# Designing a minibinder against a hemerythrin domain-containing protein

This site poses a problem of mixed chemistry. Nonpolar side chains on the target's helices lie among acidic and hydroxyl-bearing ones, and covering polar groups costs energy unless they find new partners. The target is a hemerythrin domain-containing protein from Actinomycetes, and the binder is an 85-residue helical miniprotein.

Target sequence: MTVCQYCGCRDIPLIKEFIAEHESIVNLAGQVRGALDRGDIAGAREQLRRLQDTLREHWAGEEQGLFTVMRDEPECAGYVDALECEHREMAAVVAAADLTTVAGRELVLASLAALRPHIEKEEDGLFPMSLTTLSGEQWNSAIAAWELAHRRAMPS

Starting binder: SAKAEARLMFKFLLKTVQKIDPSLTNEEMEAEQKEFKKLVDAGDAEGVKALAQKYVDAAKGNPKAFDIAQHRMKRIKVLLVEIAN

In silico complex, binder last:
Amino acid sequence: MTVCQYCGCRDIPLIKEFIAEHESIVNLAGQVRGALDRGDIAGAREQLRRLQDTLREHWAGEEQGLFTVMRDEPECAGYVDALECEHREMAAVVAAADLTTVAGRELVLASLAALRPHIEKEEDGLFPMSLTTLSGEQWNSAIAAWELAHRRAMPS
Amino acid sequence: SAKAEARLMFKFLLKTVQKIDPSLTNEEMEAEQKEFKKLVDAGDAEGVKALAQKYVDAAKGNPKAFDIAQHRMKRIKVLLVEIAN
């Protein structure tokens, strides 16, 4: 492994899973962009569908767990609300996507470009805040929500 | 706003340090937050980074605290660019 910029917080099981999911999301977004760059509209549509499914599961795991417990901390509530708003905005763009038009492709590409700043707010902002803020019982609640959303046990 | 978010990141940086160094009093943290706000409002990006770095350095003795502090500094640097634009 090369030098890891996010080591400490990446070792927490729930955070580790969210980061791995972020990596998968970025990879899928790259595949959509690549297909669009090649003019492969059918391929782009297929990868966008996969991205949408991955985002839906990932966001459910975040929103029903970590976001819920973090929102209970008054200082963090606005930060969480802004992140959740960004989820809804992106969900709307992906759901309404029409890759057969220039406007539709541009809208999707702009939404995909917003992924990295969004992920940075989570990985450099929210996740480290959780390490400072959450009790063991709140972590257990967030983990249970993740397990429910992903229909599997948290890896250790 | 970017300025408000930067102040939040610094407040959490101070909380991180206080957990490993309880000699950092709430009064001192309040004073540092006021200085941070002054530097941000003045557009003094180097002063902001220097003040935050002081507390990142204070966290070096505890690997978990240091990792958290580095994430906060990374976010503050991004926000300083946004504030300048």
């Amino acid at each position: 492994m090369t030098v890891c910029q996010y080591c400490g917080c990446r070792d927490i099981p729930l955070i580790k899973e969210f980061i791995a999911e972020h990596e998968s999301i970025v990879n899928l977004a790259g595949q959509v962009r690549g297909a669009l760059d090649r003019g492969d509209i059918a391929g782009a549509r297929e990868q966008l569908r996969r991205l949408q499914d991955t985002l839906r599961e990932h966001w459910a795991g975040e929103e029903q767990g970590l976001f819920t417990v973090m929102r209970d901390e008054p200082e963090c509530a606005g930060y969480v609300d802004a992140l959740e708003c960004e989820h809804r905005e992106m969900a709307a763009v992906v759901a309404a996507a029409d890759l057969t038009t220039v406007a539709g492709r541009e809208l999707v590409l702009a939404s995909l470009a917003a992924l990295r700043p969004h992920i940075e707010k989570e990985e450099d902002g929210l996740f480290p805040m959780s390490l400072t803020t959450l009790s063991g019982e709140q972590w257990n609640s967030a983990i249970a929500a993740w397990e429910l959303a992903h229909r599997r046990a948290m890896p250790s | 706003s970017a300025k408000a978010e930067a102040r939040l990141m610094f407040k959490f940086l101070l909380k991180t340090v206080q957990k490993i160094d309880p000699s950092l009093t709430n009064e001192e943290m309040e004073a540092e937050q006021k200085e941070f706000k002054k530097l941000v409002d003045a557009g003094d990006a180097e002063g902001v980074k220097a003040l935050a770095q002081k507390y990142v350095d204070a966290a070096k003795g505890n690997p978990k605290a240091f990792d958290i502090a580095q994430h906060r500094m990374k976010r503050i640097k991004v926000l300083l660019v946004e504030i300048a634009n």

Every structure here is computed, and each gain or loss reflects a prediction about the interface rather than a measured affinity. Each step mutates the best design so far, called the parent.

## Step 1: M9A

Binder Met9, on helix 1, rests against target Tyr79 and Met129. Trimming it to alanine gives a large predicted loss. The variant has no reliable binding pose, probably because a methyl group cannot cover the nonpolar surface that methionine reaches.

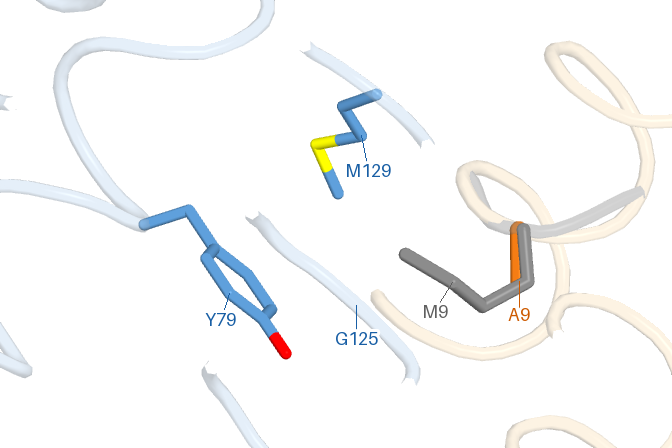
M9A overlaid on the parent's pose, with the old side chain gray, the new one orange, and target Tyr79, Gly125 and Met129 blue. In every panel, a dashed line is a polar contact in that particular model; the description keeps to bonds found in a majority of the models.

## Step 2: F12Y/T16V/D67E

On binder helix 1, Phe12 lies against target Cys76, Met129 and Thr132, and Thr16 grazes Thr132. On helix 4, Asp67 contacts target Tyr6 and Cys7 and hydrogen-bonds to the backbone of Gly8 and Cys9. The combination is a large predicted loss, with no convincing placement. A buried hydroxyl or an overlong acid could be responsible, but the effects cannot be separated.

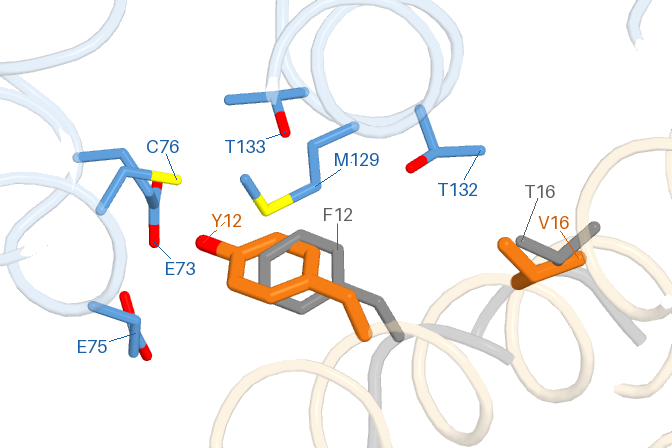
F12Y and T16V beside target Glu75, Cys76, Met129 and Thr132.

## Step 3: D67Y/K74H/R75D

All three positions are on binder helix 4. Asp67 meets the target's Tyr6–Cys9 stretch, Lys74 hydrogen-bonds to target Tyr6 and forms a salt bridge with Asp124, and Arg75 brushes target Tyr79, Lys121 and Asp124. A large predicted loss follows, and the pose becomes uncertain. Removing positive charges and adding an acid near Asp124 is a plausible cause.

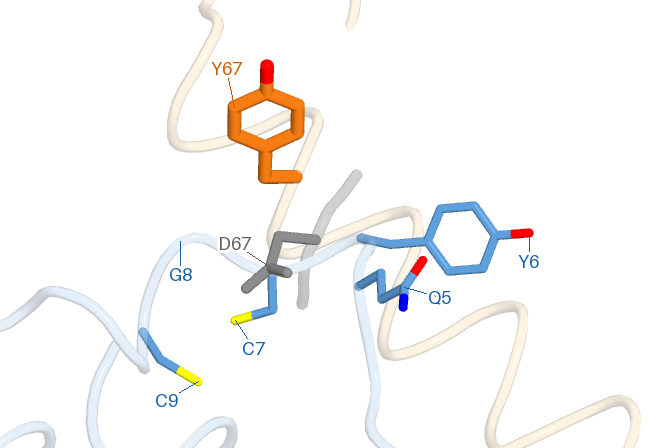
D67Y with target residues Gln5 through Cys9.

## Step 4: F12V/R72D/K74R

Binder Phe12 covers the patch around target Met129, and Lys74 pairs with target Asp124. Arg72, on helix 4, leans on target Pro128, hydrogen-bonding to its backbone and to Thr132. The predicted loss is large. No dependable pose emerges; valine may underfill the patch, and aspartate cannot donate arginine's hydrogen bonds.

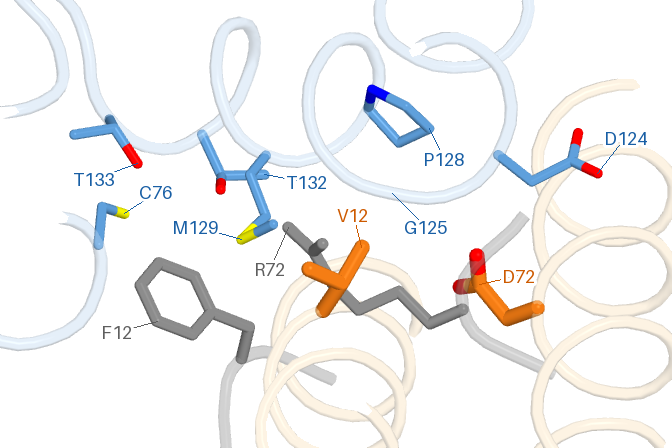
F12V and R72D near target Cys76, Asp124, Pro128, Met129 and Thr132.

## Step 5: D67T

This mutation changes only binder Asp67, the backbone partner of target Gly8 and Cys9. It produces a predicted loss, milder than the earlier ones, and leaves the placement doubtful. In this parent, a carboxylate may suit the target loop's backbone amides better than threonine does.

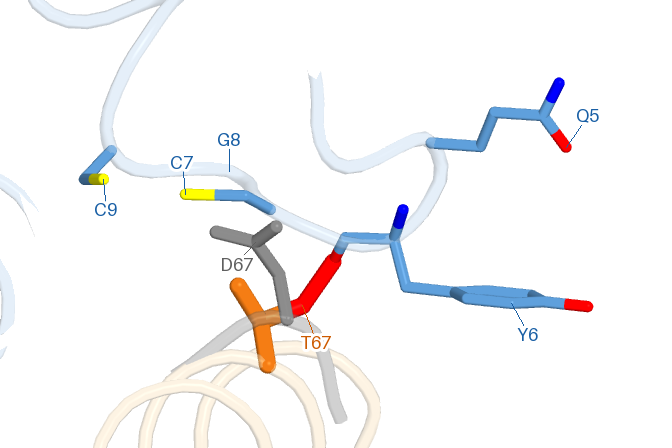
D67T beside target Tyr6, Cys7, Gly8 and Cys9.

## Step 6: T16Q

Binder Thr16 makes only glancing contact with target Thr132. Glutamine brings a large predicted gain, and T16Q is carried forward.

Gln16 itself still only skims Thr132. Elsewhere, binder Ile68 picks up target Pro128 and Arg75 settles against Asp124, while binder His71 stops packing against Cys9 and Pro128. Helix 4 seems to reseat, though the local contacts do not explain the gain.

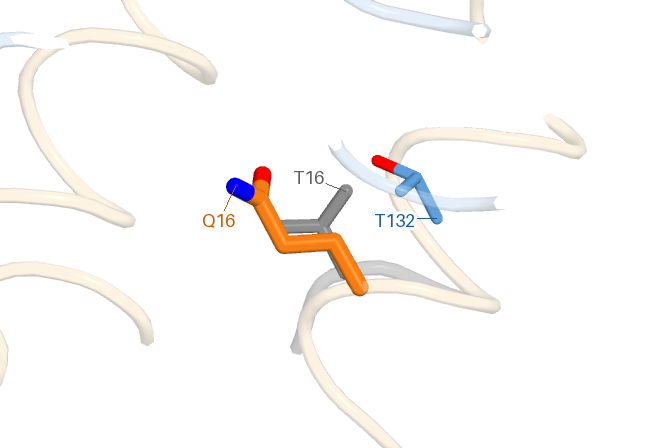
T16Q next to target Thr132.

## Step 7: H71K

In the new parent, His71 on helix 4 hydrogen-bonds to target Arg10 and Asp124. Lysine causes a large predicted loss, with no trustworthy pose. This particular parent may rely on histidine's bridging to position the helix.

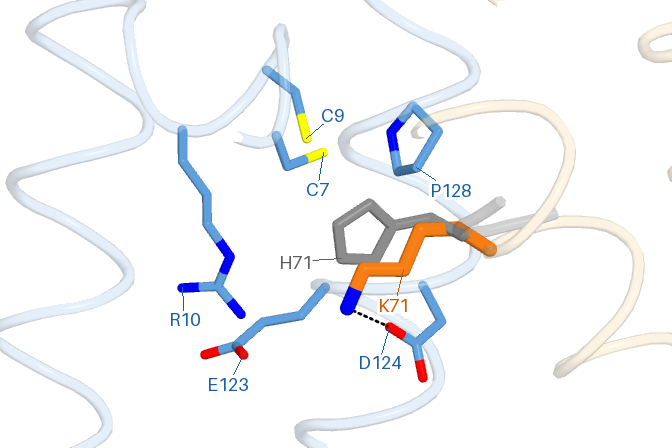
H71K among target Arg10, Glu123, Asp124 and Pro128.

## Step 8: L8F/F12H/K64T

On binder helix 1, Leu8 touches target Tyr79 and Met129, while Phe12 spans Glu75, Cys76, Met129 and Thr132. Lys64, on helix 4, just reaches target Cys7. Together the mutations amount to a large predicted loss. The docking is unresolved, but polar histidine on a largely nonpolar patch is one suspect, and crowding at position 8 is another.

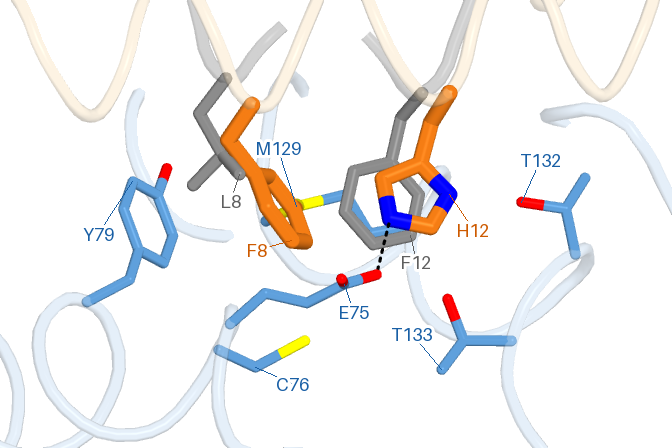
F12H and L8F with target Glu75, Cys76, Tyr79 and Met129.

## Step 9: K64M

Binder Lys64, with its marginal contact to target Cys7, now changes alone. The result is a large predicted loss. Methionine finds no consistent partner, so the contacts explain little. The lost positive charge might matter near an acidic site.

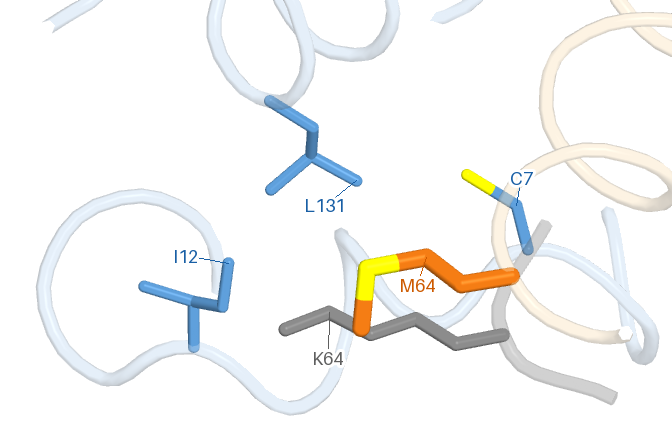
K64M with target Cys7, Ile12 and Leu131.

## Step 10: I68Q

Ile68, on binder helix 4, nestles against target Pro128 and Leu131. Glutamine registers a predicted loss. It keeps Leu131 but gives up Pro128, suggesting that this surface prefers a hydrocarbon side chain. Binder His71 adds packing against target Asp124, but Arg75 ends up near the like charge of target Lys121.

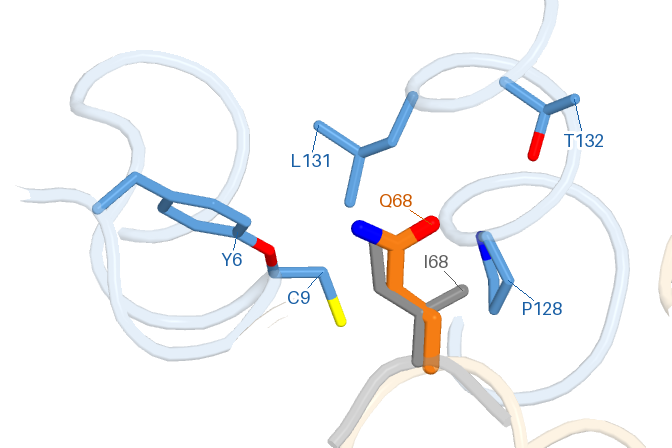
I68Q near target Pro128, Leu131 and Thr132.

## Step 11: F12M

Here binder Phe12 is the only change, its ring lying across target Glu75, Cys76, Met129 and Thr132. Methionine leads to a large predicted loss. It only grazes Glu75 and Met129, and binder Met9 and Arg72 let go of target Gly125 and Pro128 respectively, although His71 regains Pro128. Hydrophobicity alone appears insufficient: the broad, rigid ring probably helps seat both helices.

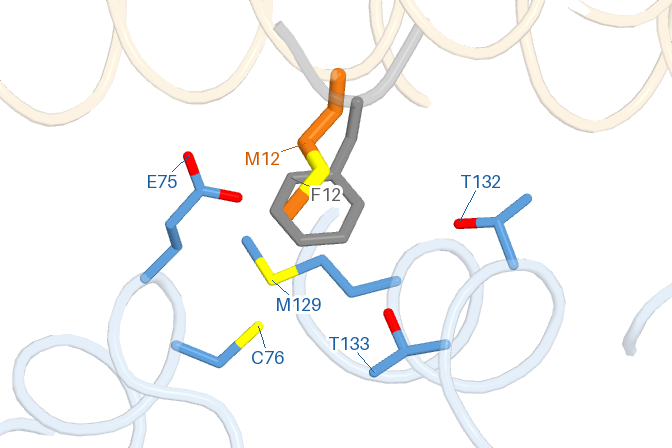
F12M facing target Glu75, Cys76, Met129, Thr132 and Thr133.

## Step 12: F12I/Q16V/I68W

Binder Phe12 occupies the patch at target Met129, Gln16 skims target Thr132, and Ile68 meets target Pro128 and Leu131. This set yields a large predicted loss and no credible pose. Losing the ring may be enough, given step 11, though tryptophan's bulk or the removal of glutamine could contribute.

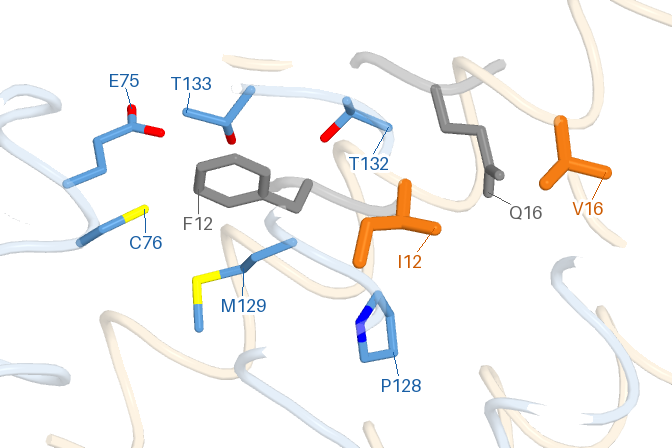
F12I and Q16V with target Cys76, Pro128, Met129 and Thr132.

## Step 13: A31E/H71K/R72F

Ala31, on binder helix 2, has no regular contact with the target. His71 bridges target Arg10 and Asp124, and Arg72 hydrogen-bonds to target Thr132 and the Pro128 backbone. The outcome is a large predicted gain, and all three mutations join the parent.

Lys71 forms a salt bridge with Asp124 and lies along Pro128, while Phe72 covers Pro128 and Met129. Glu31 has no lasting partner. On helix 1, Phe12 extends to target Thr133, and Gln16 now hydrogen-bonds to Thr132.

H71K alone is a large predicted loss in step 7, so context matters. Phe72 plausibly supplies a nonpolar anchor that makes histidine's bridging dispensable, but no variant isolates its contribution.

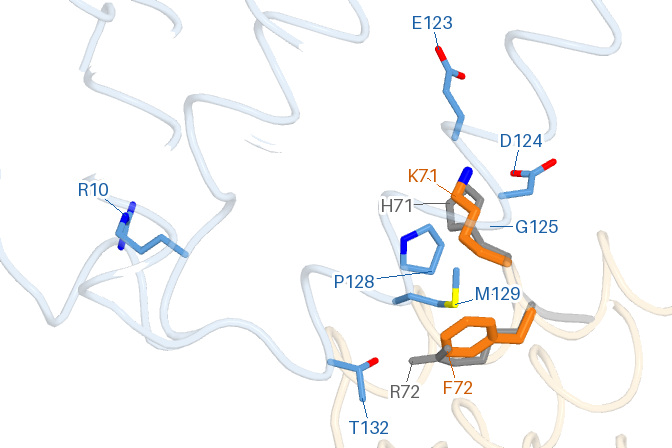
H71K and R72F with target Arg10, Asp124, Pro128 and Met129.

## Step 14: Q16A/D21N/E28K

Binder Gln16 hydrogen-bonds to target Thr132, whereas Asp21, in a loop, and Glu28, on helix 2, make no persistent target contacts. The prediction is essentially unchanged, and the parent stays. Ala16 loses the hydrogen bond, binder Arg75 stops packing against target Asp124, and binder Lys19 picks up target Tyr6. The Gln16 bond seems optional here, unless the other mutations compensate.

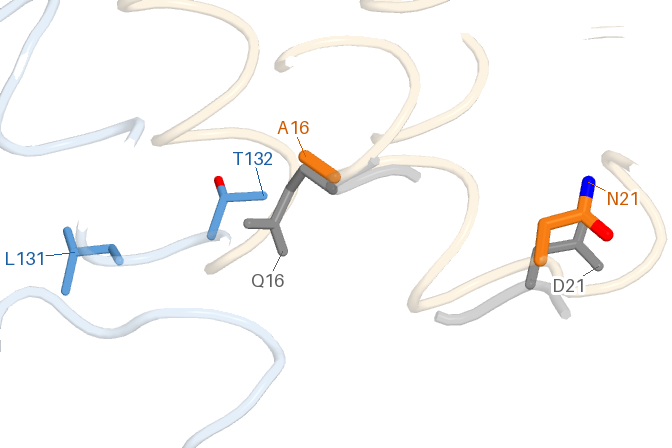
Q16A and D21N with target Leu131 and Thr132.

## Step 15: K71L

Binder Lys71 pairs with target Asp124 and rests on Pro128. Leucine comes out about even and is not adopted. It retains only the Pro128 contact, which suggests that the salt bridge adds little net benefit or that nonpolar packing makes up for it.

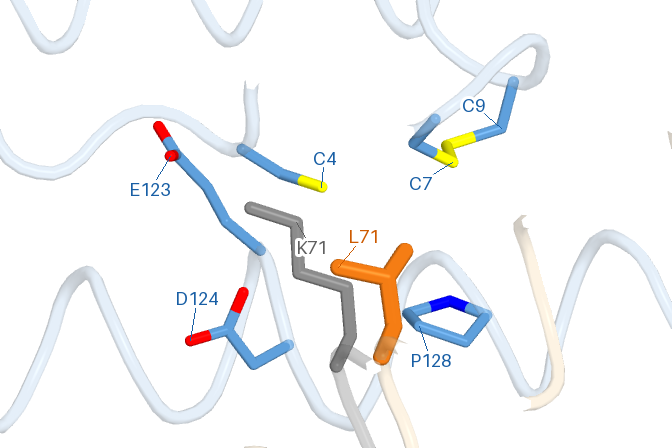
K71L near target Glu123, Asp124 and Pro128.

## The resulting design

The best design is the one from step 13, carrying T16Q/A31E/H71K/R72F. It shows a large predicted gain over the start and has a confidently modelled interface.

Final binder: SAKAEARLMFKFLLKQVQKIDPSLTNEEMEEEQKEFKKLVDAGDAEGVKALAQKYVDAAKGNPKAFDIAQKFMKRIKVLLVEIAN

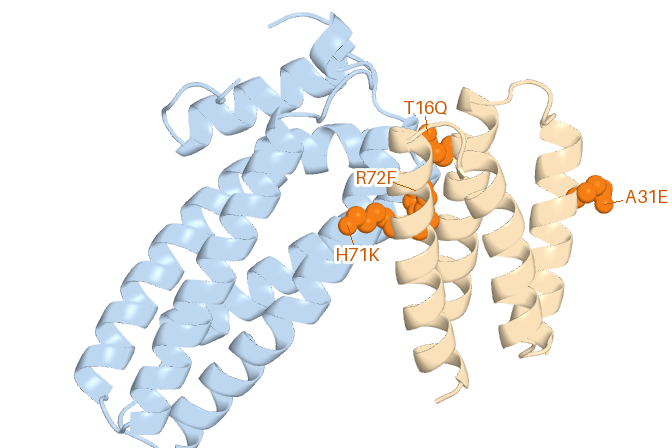
The final complex, with the target pale blue, the binder pale orange, and the T16Q/A31E/H71K/R72F side chains as orange spheres.

## What this target wants from a binder

The predictions favor a nonpolar core shared between two binder helices. On helix 1, Leu8 and Met9 cover target Tyr79 and Met129, and Phe12 spreads across Cys76, Met129 and Thr132. On helix 4, Ile68 and Phe72 cover target Pro128, Met129 and Leu131. Single mutations support a long nonpolar side chain at position 9, phenylalanine at 12 and a hydrophobic residue at 68. Phenylalanine at 72 is supported only in combination.

Around that core, the favored design sets positive charges against target acids: binder Lys11 and Lys15 at Glu75, and Lys71 and Lys74 at Asp124. In this final setting, leucine does about as well at 71. Glutamine at 16 is favored over threonine, though its hydrogen bond appears dispensable.

The predictions argue against shrinking Met9, replacing Phe12, making position 68 polar, or assuming that a peripheral residue such as Lys64 is free to change. They also caution against dismissing a mutation after one test, since its effect can depend on the mutations that accompany it.